Q: The target is a C-type lysozyme inhibitor domain-containing protein from Cyanophyceae: MKIIRCFSQATAMFVFLTLTMILGLNANLKVEAHSVCGLKKETAAFKTKSYLVTICPGEASFQLILTYHDGTGYKRIPVQQEGRRFRGSDGKNNYIIDRQVFVIGTDGKQPIREVVLESR

The starting binder is a nanobody, numbered sequentially: QVQLQESGGGLEQPGGSLRLSCATSGVLSRFLLVGWYRQAPGKQRELVATFDRDGRTDYADFVEGRFTISRDNAKNTVYLQMNGLRPEDTAVYYCHALEPTGGSIDLIKYWGQGTQVTVSS

Predicted starting complex, target first:
Amino acid sequence: MKIIRCFSQATAMFVFLTLTMILGLNANLKVEAHSVCGLKKETAAFKTKSYLVTICPGEASFQLILTYHDGTGYKRIPVQQEGRRFRGSDGKNNYIIDRQVFVIGTDGKQPIREVVLESR
Amino acid sequence: QVQLQESGGGLEQPGGSLRLSCATSGVLSRFLLVGWYRQAPGKQRELVATFDRDGRTDYADFVEGRFTISRDNAKNTVYLQMNGLRPEDTAVYYCHALEPTGGSIDLIKYWGQGTQVTVSS
Repeated sequence: MKIIRCFSQATAMFVFLTLTMILGLNANLKVEAHSVCGLKKETAAFKTKSYLVTICPGEASFQLILTYHDGTGYKRIPVQQEGRRFRGSDGKNNYIIDRQVFVIGTDGKQPIREVVLESR
Repeated sequence: QVQLQESGGGLEQPGGSLRLSCATSGVLSRFLLVGWYRQAPGKQRELVATFDRDGRTDYADFVEGRFTISRDNAKNTVYLQMNGLRPEDTAVYYCHALEPTGGSIDLIKYWGQGTQVTVSS
């Protein structure tokens, strides 16, 4: 009887430890709502054929975080909200993003224009 | 598959210091964001400090200038220097990193196993 109790308690402790690990992982997944914006709540995110575009809050302006889907290339561009779209410049290029289209323009050149495939 | 390994936790007195380390098996400079979270008993996991790909740092308000996040790209290691420790800093500290999935609006999230920091009262 004492041996059976010891095995039962050991089994229950092992199950509790594994359940805690599983619950801890699930709790971590539920808290995984964090974005490239870090401590600030993501304002918007957009996927196009070539780009991942994230809008983060900023001190004086919103920030557009631009990267390729393979993680190559990275830009941070100050943008302002104009209705349902965001617009800004890095001095060389002008950027426009909304739920329908992403545009990168340079004076005197054909713009890069990509349809937004997914947004949140 | 990227792995994160924390170290440097331990027991300290109030006002003391600890330096946490997070070794990464990936290339540190390609993460979009790396950071430190903590979880005290009975509380939700909370963000402590972040380091983005531009080298910009950010800190939760409760840090109050006491902690400093830094990195060494040659060693693929992120640090959290913790000064002025308080009993309320007692928690498991987790390293965290984000990178693109290559085809999703969502990011890949990596977690370390955690390191315990205990500050005596």

Where do they meet?

A: The site includes target His34 to Lys40, Ala45 to Lys47, Thr67 to Arg76 and Glu118 to Arg120. All structures and binding outcomes here are computed, not measured.

Q: Binder Asp106, in CDR3, forms a salt bridge with target Arg120. Does D106V reduce predicted affinity?

A: Yes, sharply, and no reliable pose emerges. Valine cannot pair with arginine, so that bridge is probably an anchor. The starting design remains the incumbent.

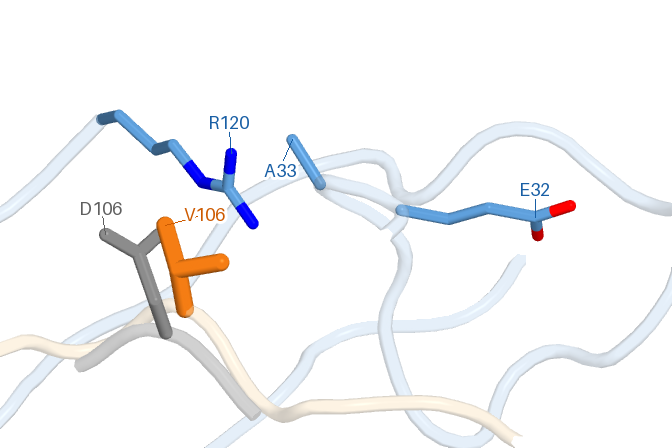
D106V near target Glu32, Ala33 and Arg120, with the old side chain gray, the new one orange and target residues blue. Throughout, dashed lines are the polar contacts of just the one model drawn; the description keeps to bonds found in a majority of the models.

Q: Binder Leu33, in CDR1, grazes target Ser35, Val36 and Gly38, while CDR2's Arg56 lies against the like-charged target Arg76. True or false: L33R with R56D weakens predicted binding.

A: True, so both are dropped. Arg33 hydrogen-bonds to the target's Val36 backbone and Asp56 pairs with Arg76, but binder Leu47 loses target Gly38. Burying arginine may be costly, though neither substitution is isolated.

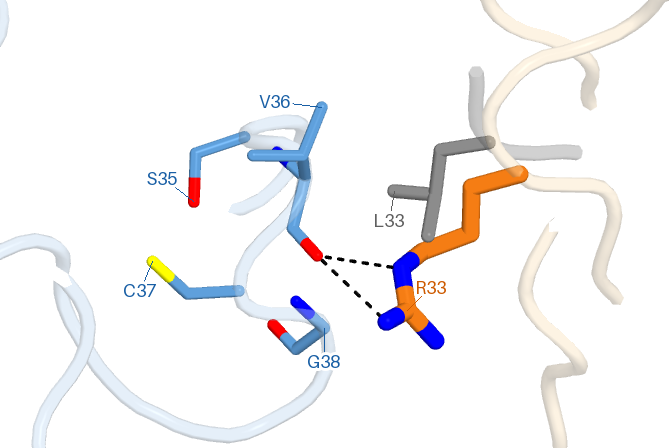
L33R beside target Ser35, Val36, Cys37 and Gly38.

Q: In CDR2, Arg53 hydrogen-bonds to the target's Gly71 backbone and Asp54 pairs with target Arg76. Both touch target Tyr74. R53E with D54S: good idea or bad?

A: Bad: predicted binding falls steeply, leaving no dependable pose. Losing either polar link could be responsible. The incumbent stays.

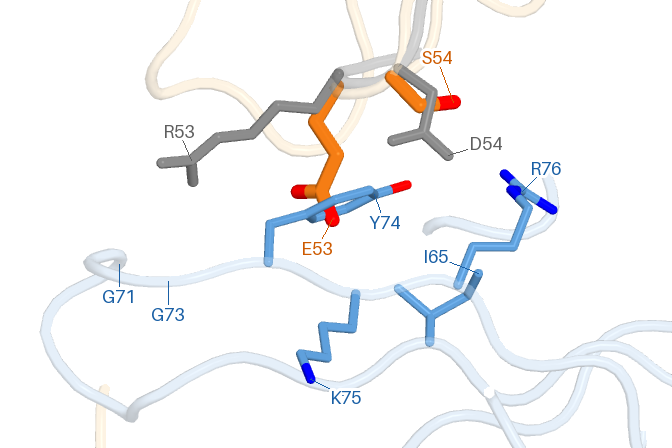
R53E and D54S laid onto the earlier pose, near target Gly71, Tyr74 and Arg76.

Q: CDR3's Leu107 only brushes target Val36 and Leu52. Does L107Y lower affinity?

A: No, predicted affinity seems steady. Tyrosine rests on target Ser35, Val36 and Leu52 and hydrogen-bonds to Thr54, yet these added contacts bring no clear benefit. Leucine stays.

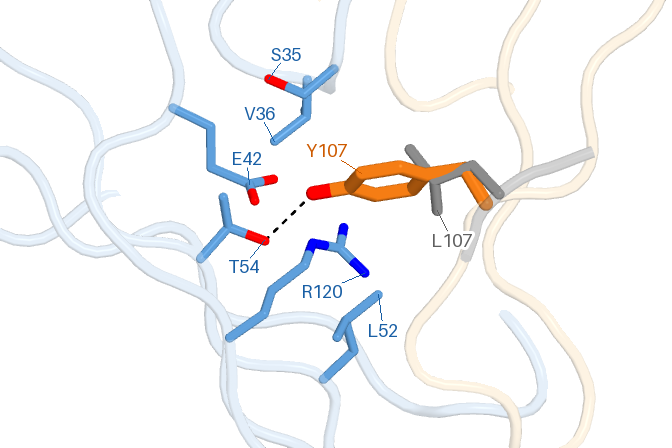
L107Y among target Ser35, Val36, Leu52 and Thr54.

Q: CDR1's Leu32 sits against target Tyr74. True or false: with L32P, the variant binds less well than the incumbent.

A: False; it is predicted to bind better and becomes the incumbent. Proline keeps the Tyr74 contact, while binder Pro100, Leu107 and Lys109 gain target His69, Leu52 and His34, respectively. A stiffer CDR1 may help seat neighboring CDR3.

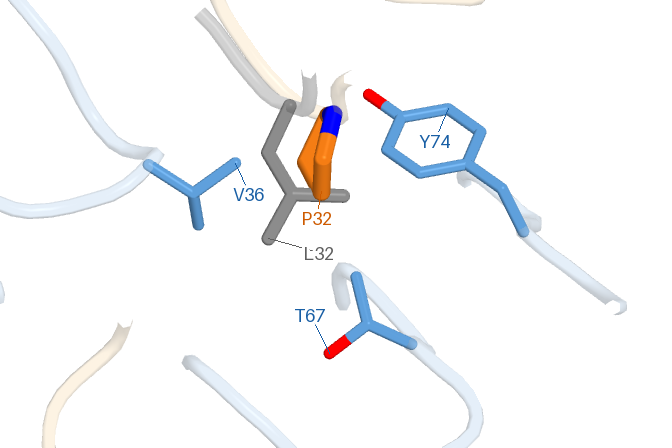
L32P with target Val36, Thr67 and Tyr74.

Q: CDR3's Leu98 touches target Ser35. Is L98M good or bad for binding?

A: Good: predicted affinity rises, and it is carried forward. Methionine spans target His34, Ser35 and Val36, and binder Leu107 also gains Val36. The flexible, unbranched side chain probably follows this loop more closely.

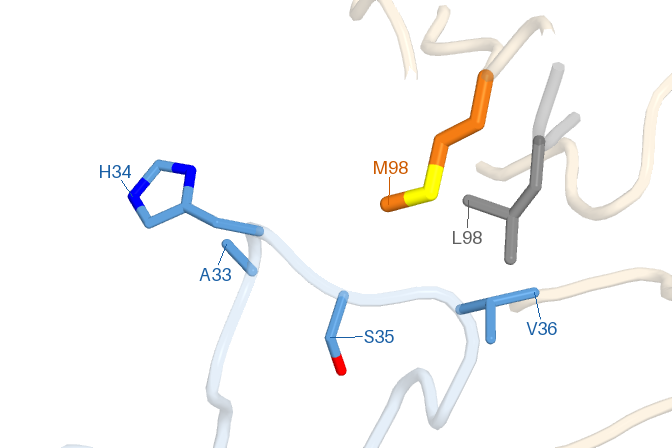
L98M along target Ala33 to Val36.

Q: CDR3's Lys109 now makes only glancing contact with target Ala33 and His34. Does K109V reduce affinity?

A: Yes, predicted affinity decreases, so lysine stays. Valine settles against His34, but binder Pro100 loses target Gly71, suggesting a small shift in CDR3.

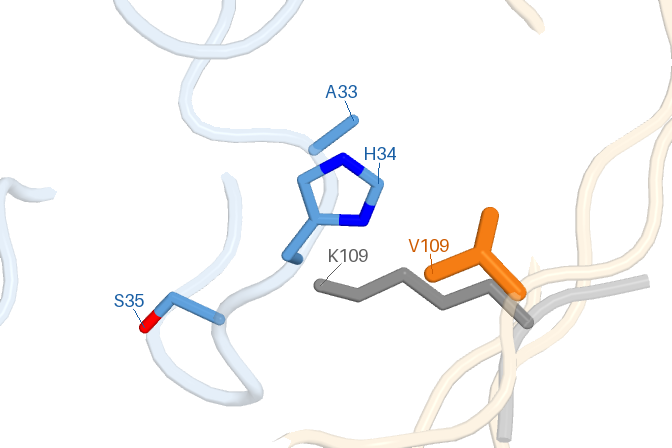
K109V near target Ala33, His34 and Ser35.

Q: Binder Arg56 leans on target Arg76, and CDR2's Asp58 touches target Leu39 and pairs with Lys40. True or false: R56K with D58G weakens binding.

A: True, the model has it binding less well, and both are discarded. Lysine keeps the repulsion from Arg76 without the packing, while glycine gives up the salt bridge and most contact with Leu39. Either loss could matter.

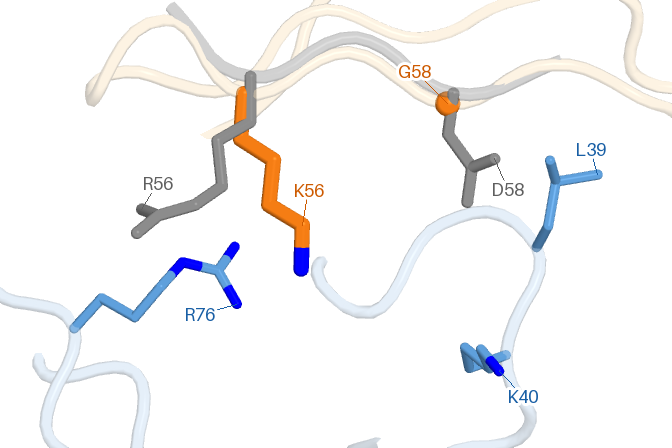
R56K and D58G opposite target Leu39, Lys40 and Arg76.

Q: CDR2's Asp52 pairs with target Arg76, and Asp54 rests on target Tyr74. D52E with D54L: good idea or bad?

A: Good: computed affinity rises, making this the incumbent. Glu52 keeps the salt bridge, hydrogen-bonds to Tyr74 and lies against both residues. Leu54 covers target Tyr74 and Lys75. Longer reach and added nonpolar contact plausibly outweigh the loss of binder Asp58's bridge to target Lys40, though the credit cannot be divided.

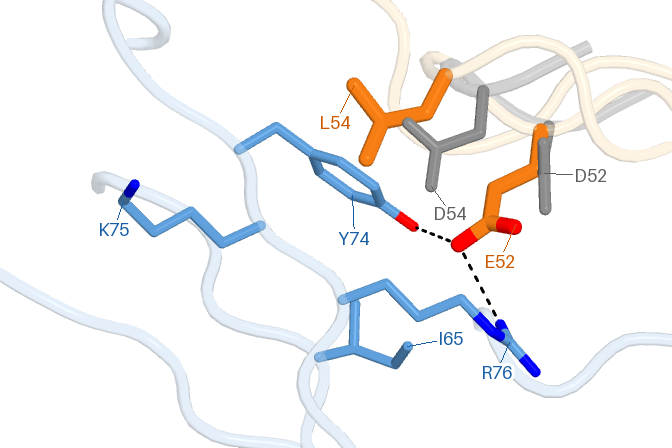
D52E and D54L with target Ile65, Tyr74, Lys75 and Arg76.

Q: The backbone of CDR3's Gly103 hydrogen-bonds to target Lys47. Does G103R cost affinity?

A: No, it seems unchanged in the prediction. The backbone bond survives and the arginine side chain finds no partner. Glycine stays.

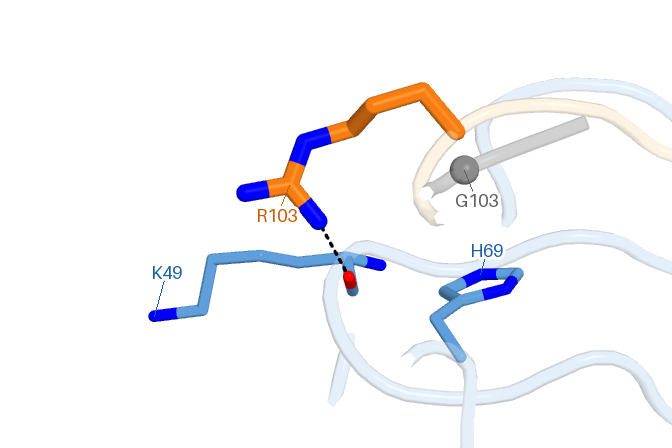
G103R near target Lys49 and His69.

Q: CDR3's Thr101 skims target His69. True or false: with L in its place, T101L, binding falls below the incumbent's.

A: False; it is expected to bind about as well. Leucine also just skims His69, so this position seems peripheral. Threonine stays.

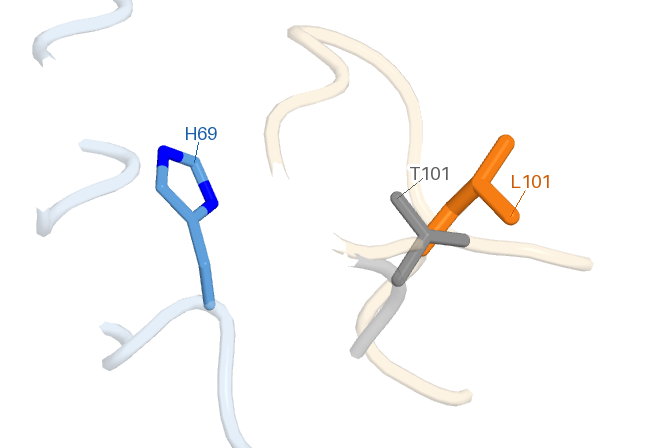
T101L beside target His69.

Q: Binder Leu33 now presses on target Val36. Is L33A good or bad?

A: Bad; modelled binding drops, and leucine stays. Alanine makes no lasting target contact, binder Leu47 loses target Gly38, and binder Glu52 loses its bridge to target Arg76. Leu47 loses the same contact in the Arg33 variant, suggesting that leucine's shape supports its neighbors.

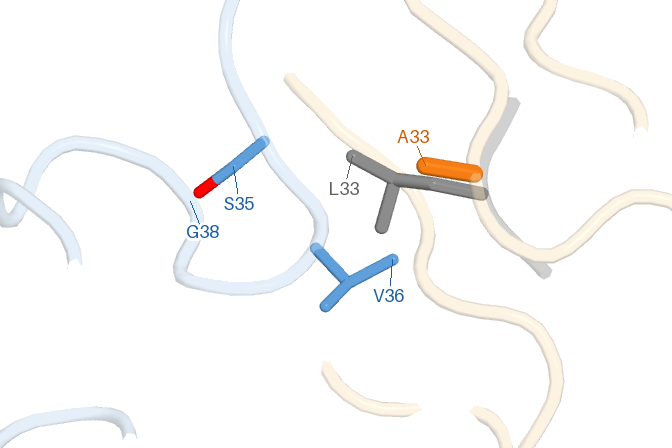
L33A opposite target Ser35, Val36 and Gly38.

Q: Binder Arg53 still bonds to the target's Gly71 backbone and lies on Tyr74. Does R53L reduce affinity?

A: Yes, predicted affinity falls greatly, so arginine stays. Leucine keeps Tyr74 but cannot make the hydrogen bond, and binder Arg56 stops packing against target Arg76. New bonds to target His69 and Asp70 do not compensate. Losing Arg53 could also explain the earlier R53E with D54S result.

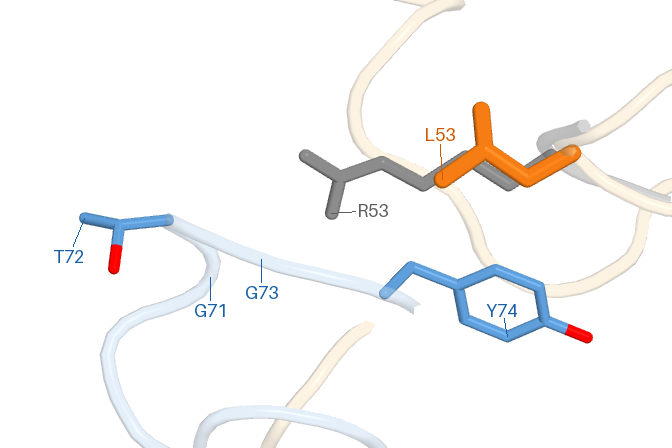
R53L beside target Gly71 to Tyr74.

Q: CDR2's Tyr59 hardly reaches target Leu39. True or false: Y59R weakens binding.

A: False; predicted binding is about the same. Arginine remains just as marginal to Leu39, and the incumbent stands.

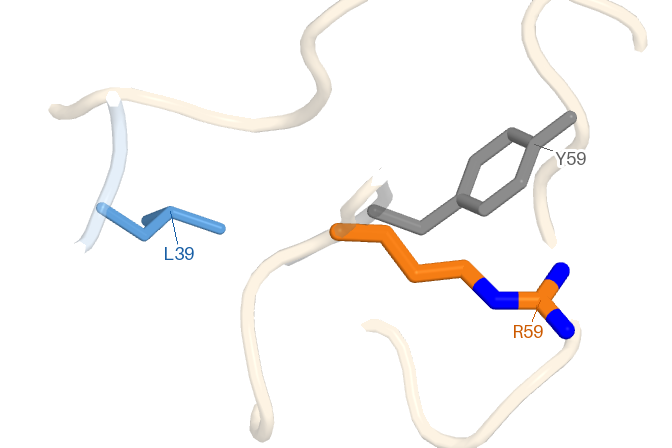
Y59R near target Leu39.

Q: In CDR3, Ser104 grazes target Lys47, Leu52 and His69, while Ile105 contacts target Ala45 to Lys47 and Glu118 to Arg120. S104T with I105V: good idea or bad?

A: Bad; predicted binding declines, and neither is kept. Thr104 remains marginal, and Val105 holds only Glu118. The shorter valine probably underfills the space between these strands, although threonine may contribute.

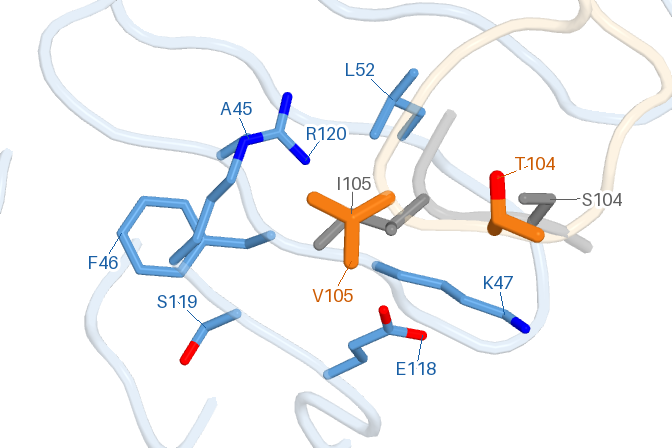
I105V and S104T near target Ala45 to Lys47, Leu52 and Glu118 to Arg120.

Q: Which design is best overall?

A: The one carrying L32P, D52E, D54L and L98M, predicted to bind far better than the start: QVQLQESGGGLEQPGGSLRLSCATSGVLSRFPLVGWYRQAPGKQRELVATFERLGRTDYADFVEGRFTISRDNAKNTVYLQMNGLRPEDTAVYYCHAMEPTGGSIDLIKYWGQGTQVTVSS

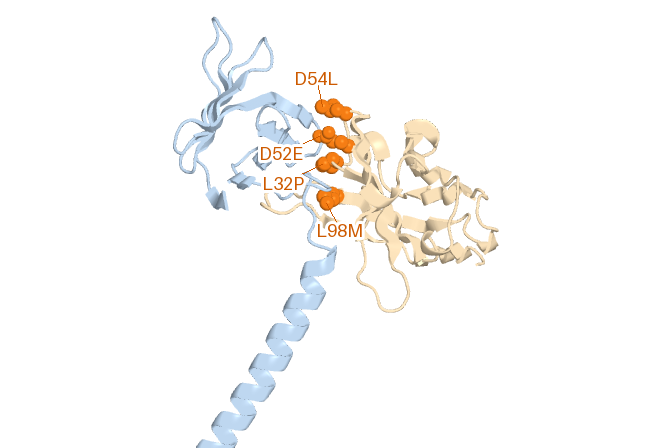
The final complex, target pale blue and binder pale orange, with side chains that differ from the start as orange spheres.

Q: What does this target want from a binder?

A: The predictions favor two polar anchors: an acidic residue at binder position 106 for target Arg120, and arginine at 53 for the target's Gly71 backbone. Around target Tyr74 to Arg76, they favor binder Pro32 and the combination of Glu52 with Leu54.

They also favor well-fitted nonpolar side chains: binder Leu33 on target Val36, Met98 at target Ser35, and probably Ile105 between the strands bearing target Lys47 and Arg120. Binder positions 59, 101, 103 and 107 tolerate the substitutions tried, without gain.

Avoid removing the anchors, shrinking Leu33 or Ile105, or swapping Lys109 for valine. Be cautious with binder Arg56 too: despite the like charge nearby, both variants that replace it, each with a second substitution, are predicted to bind less well.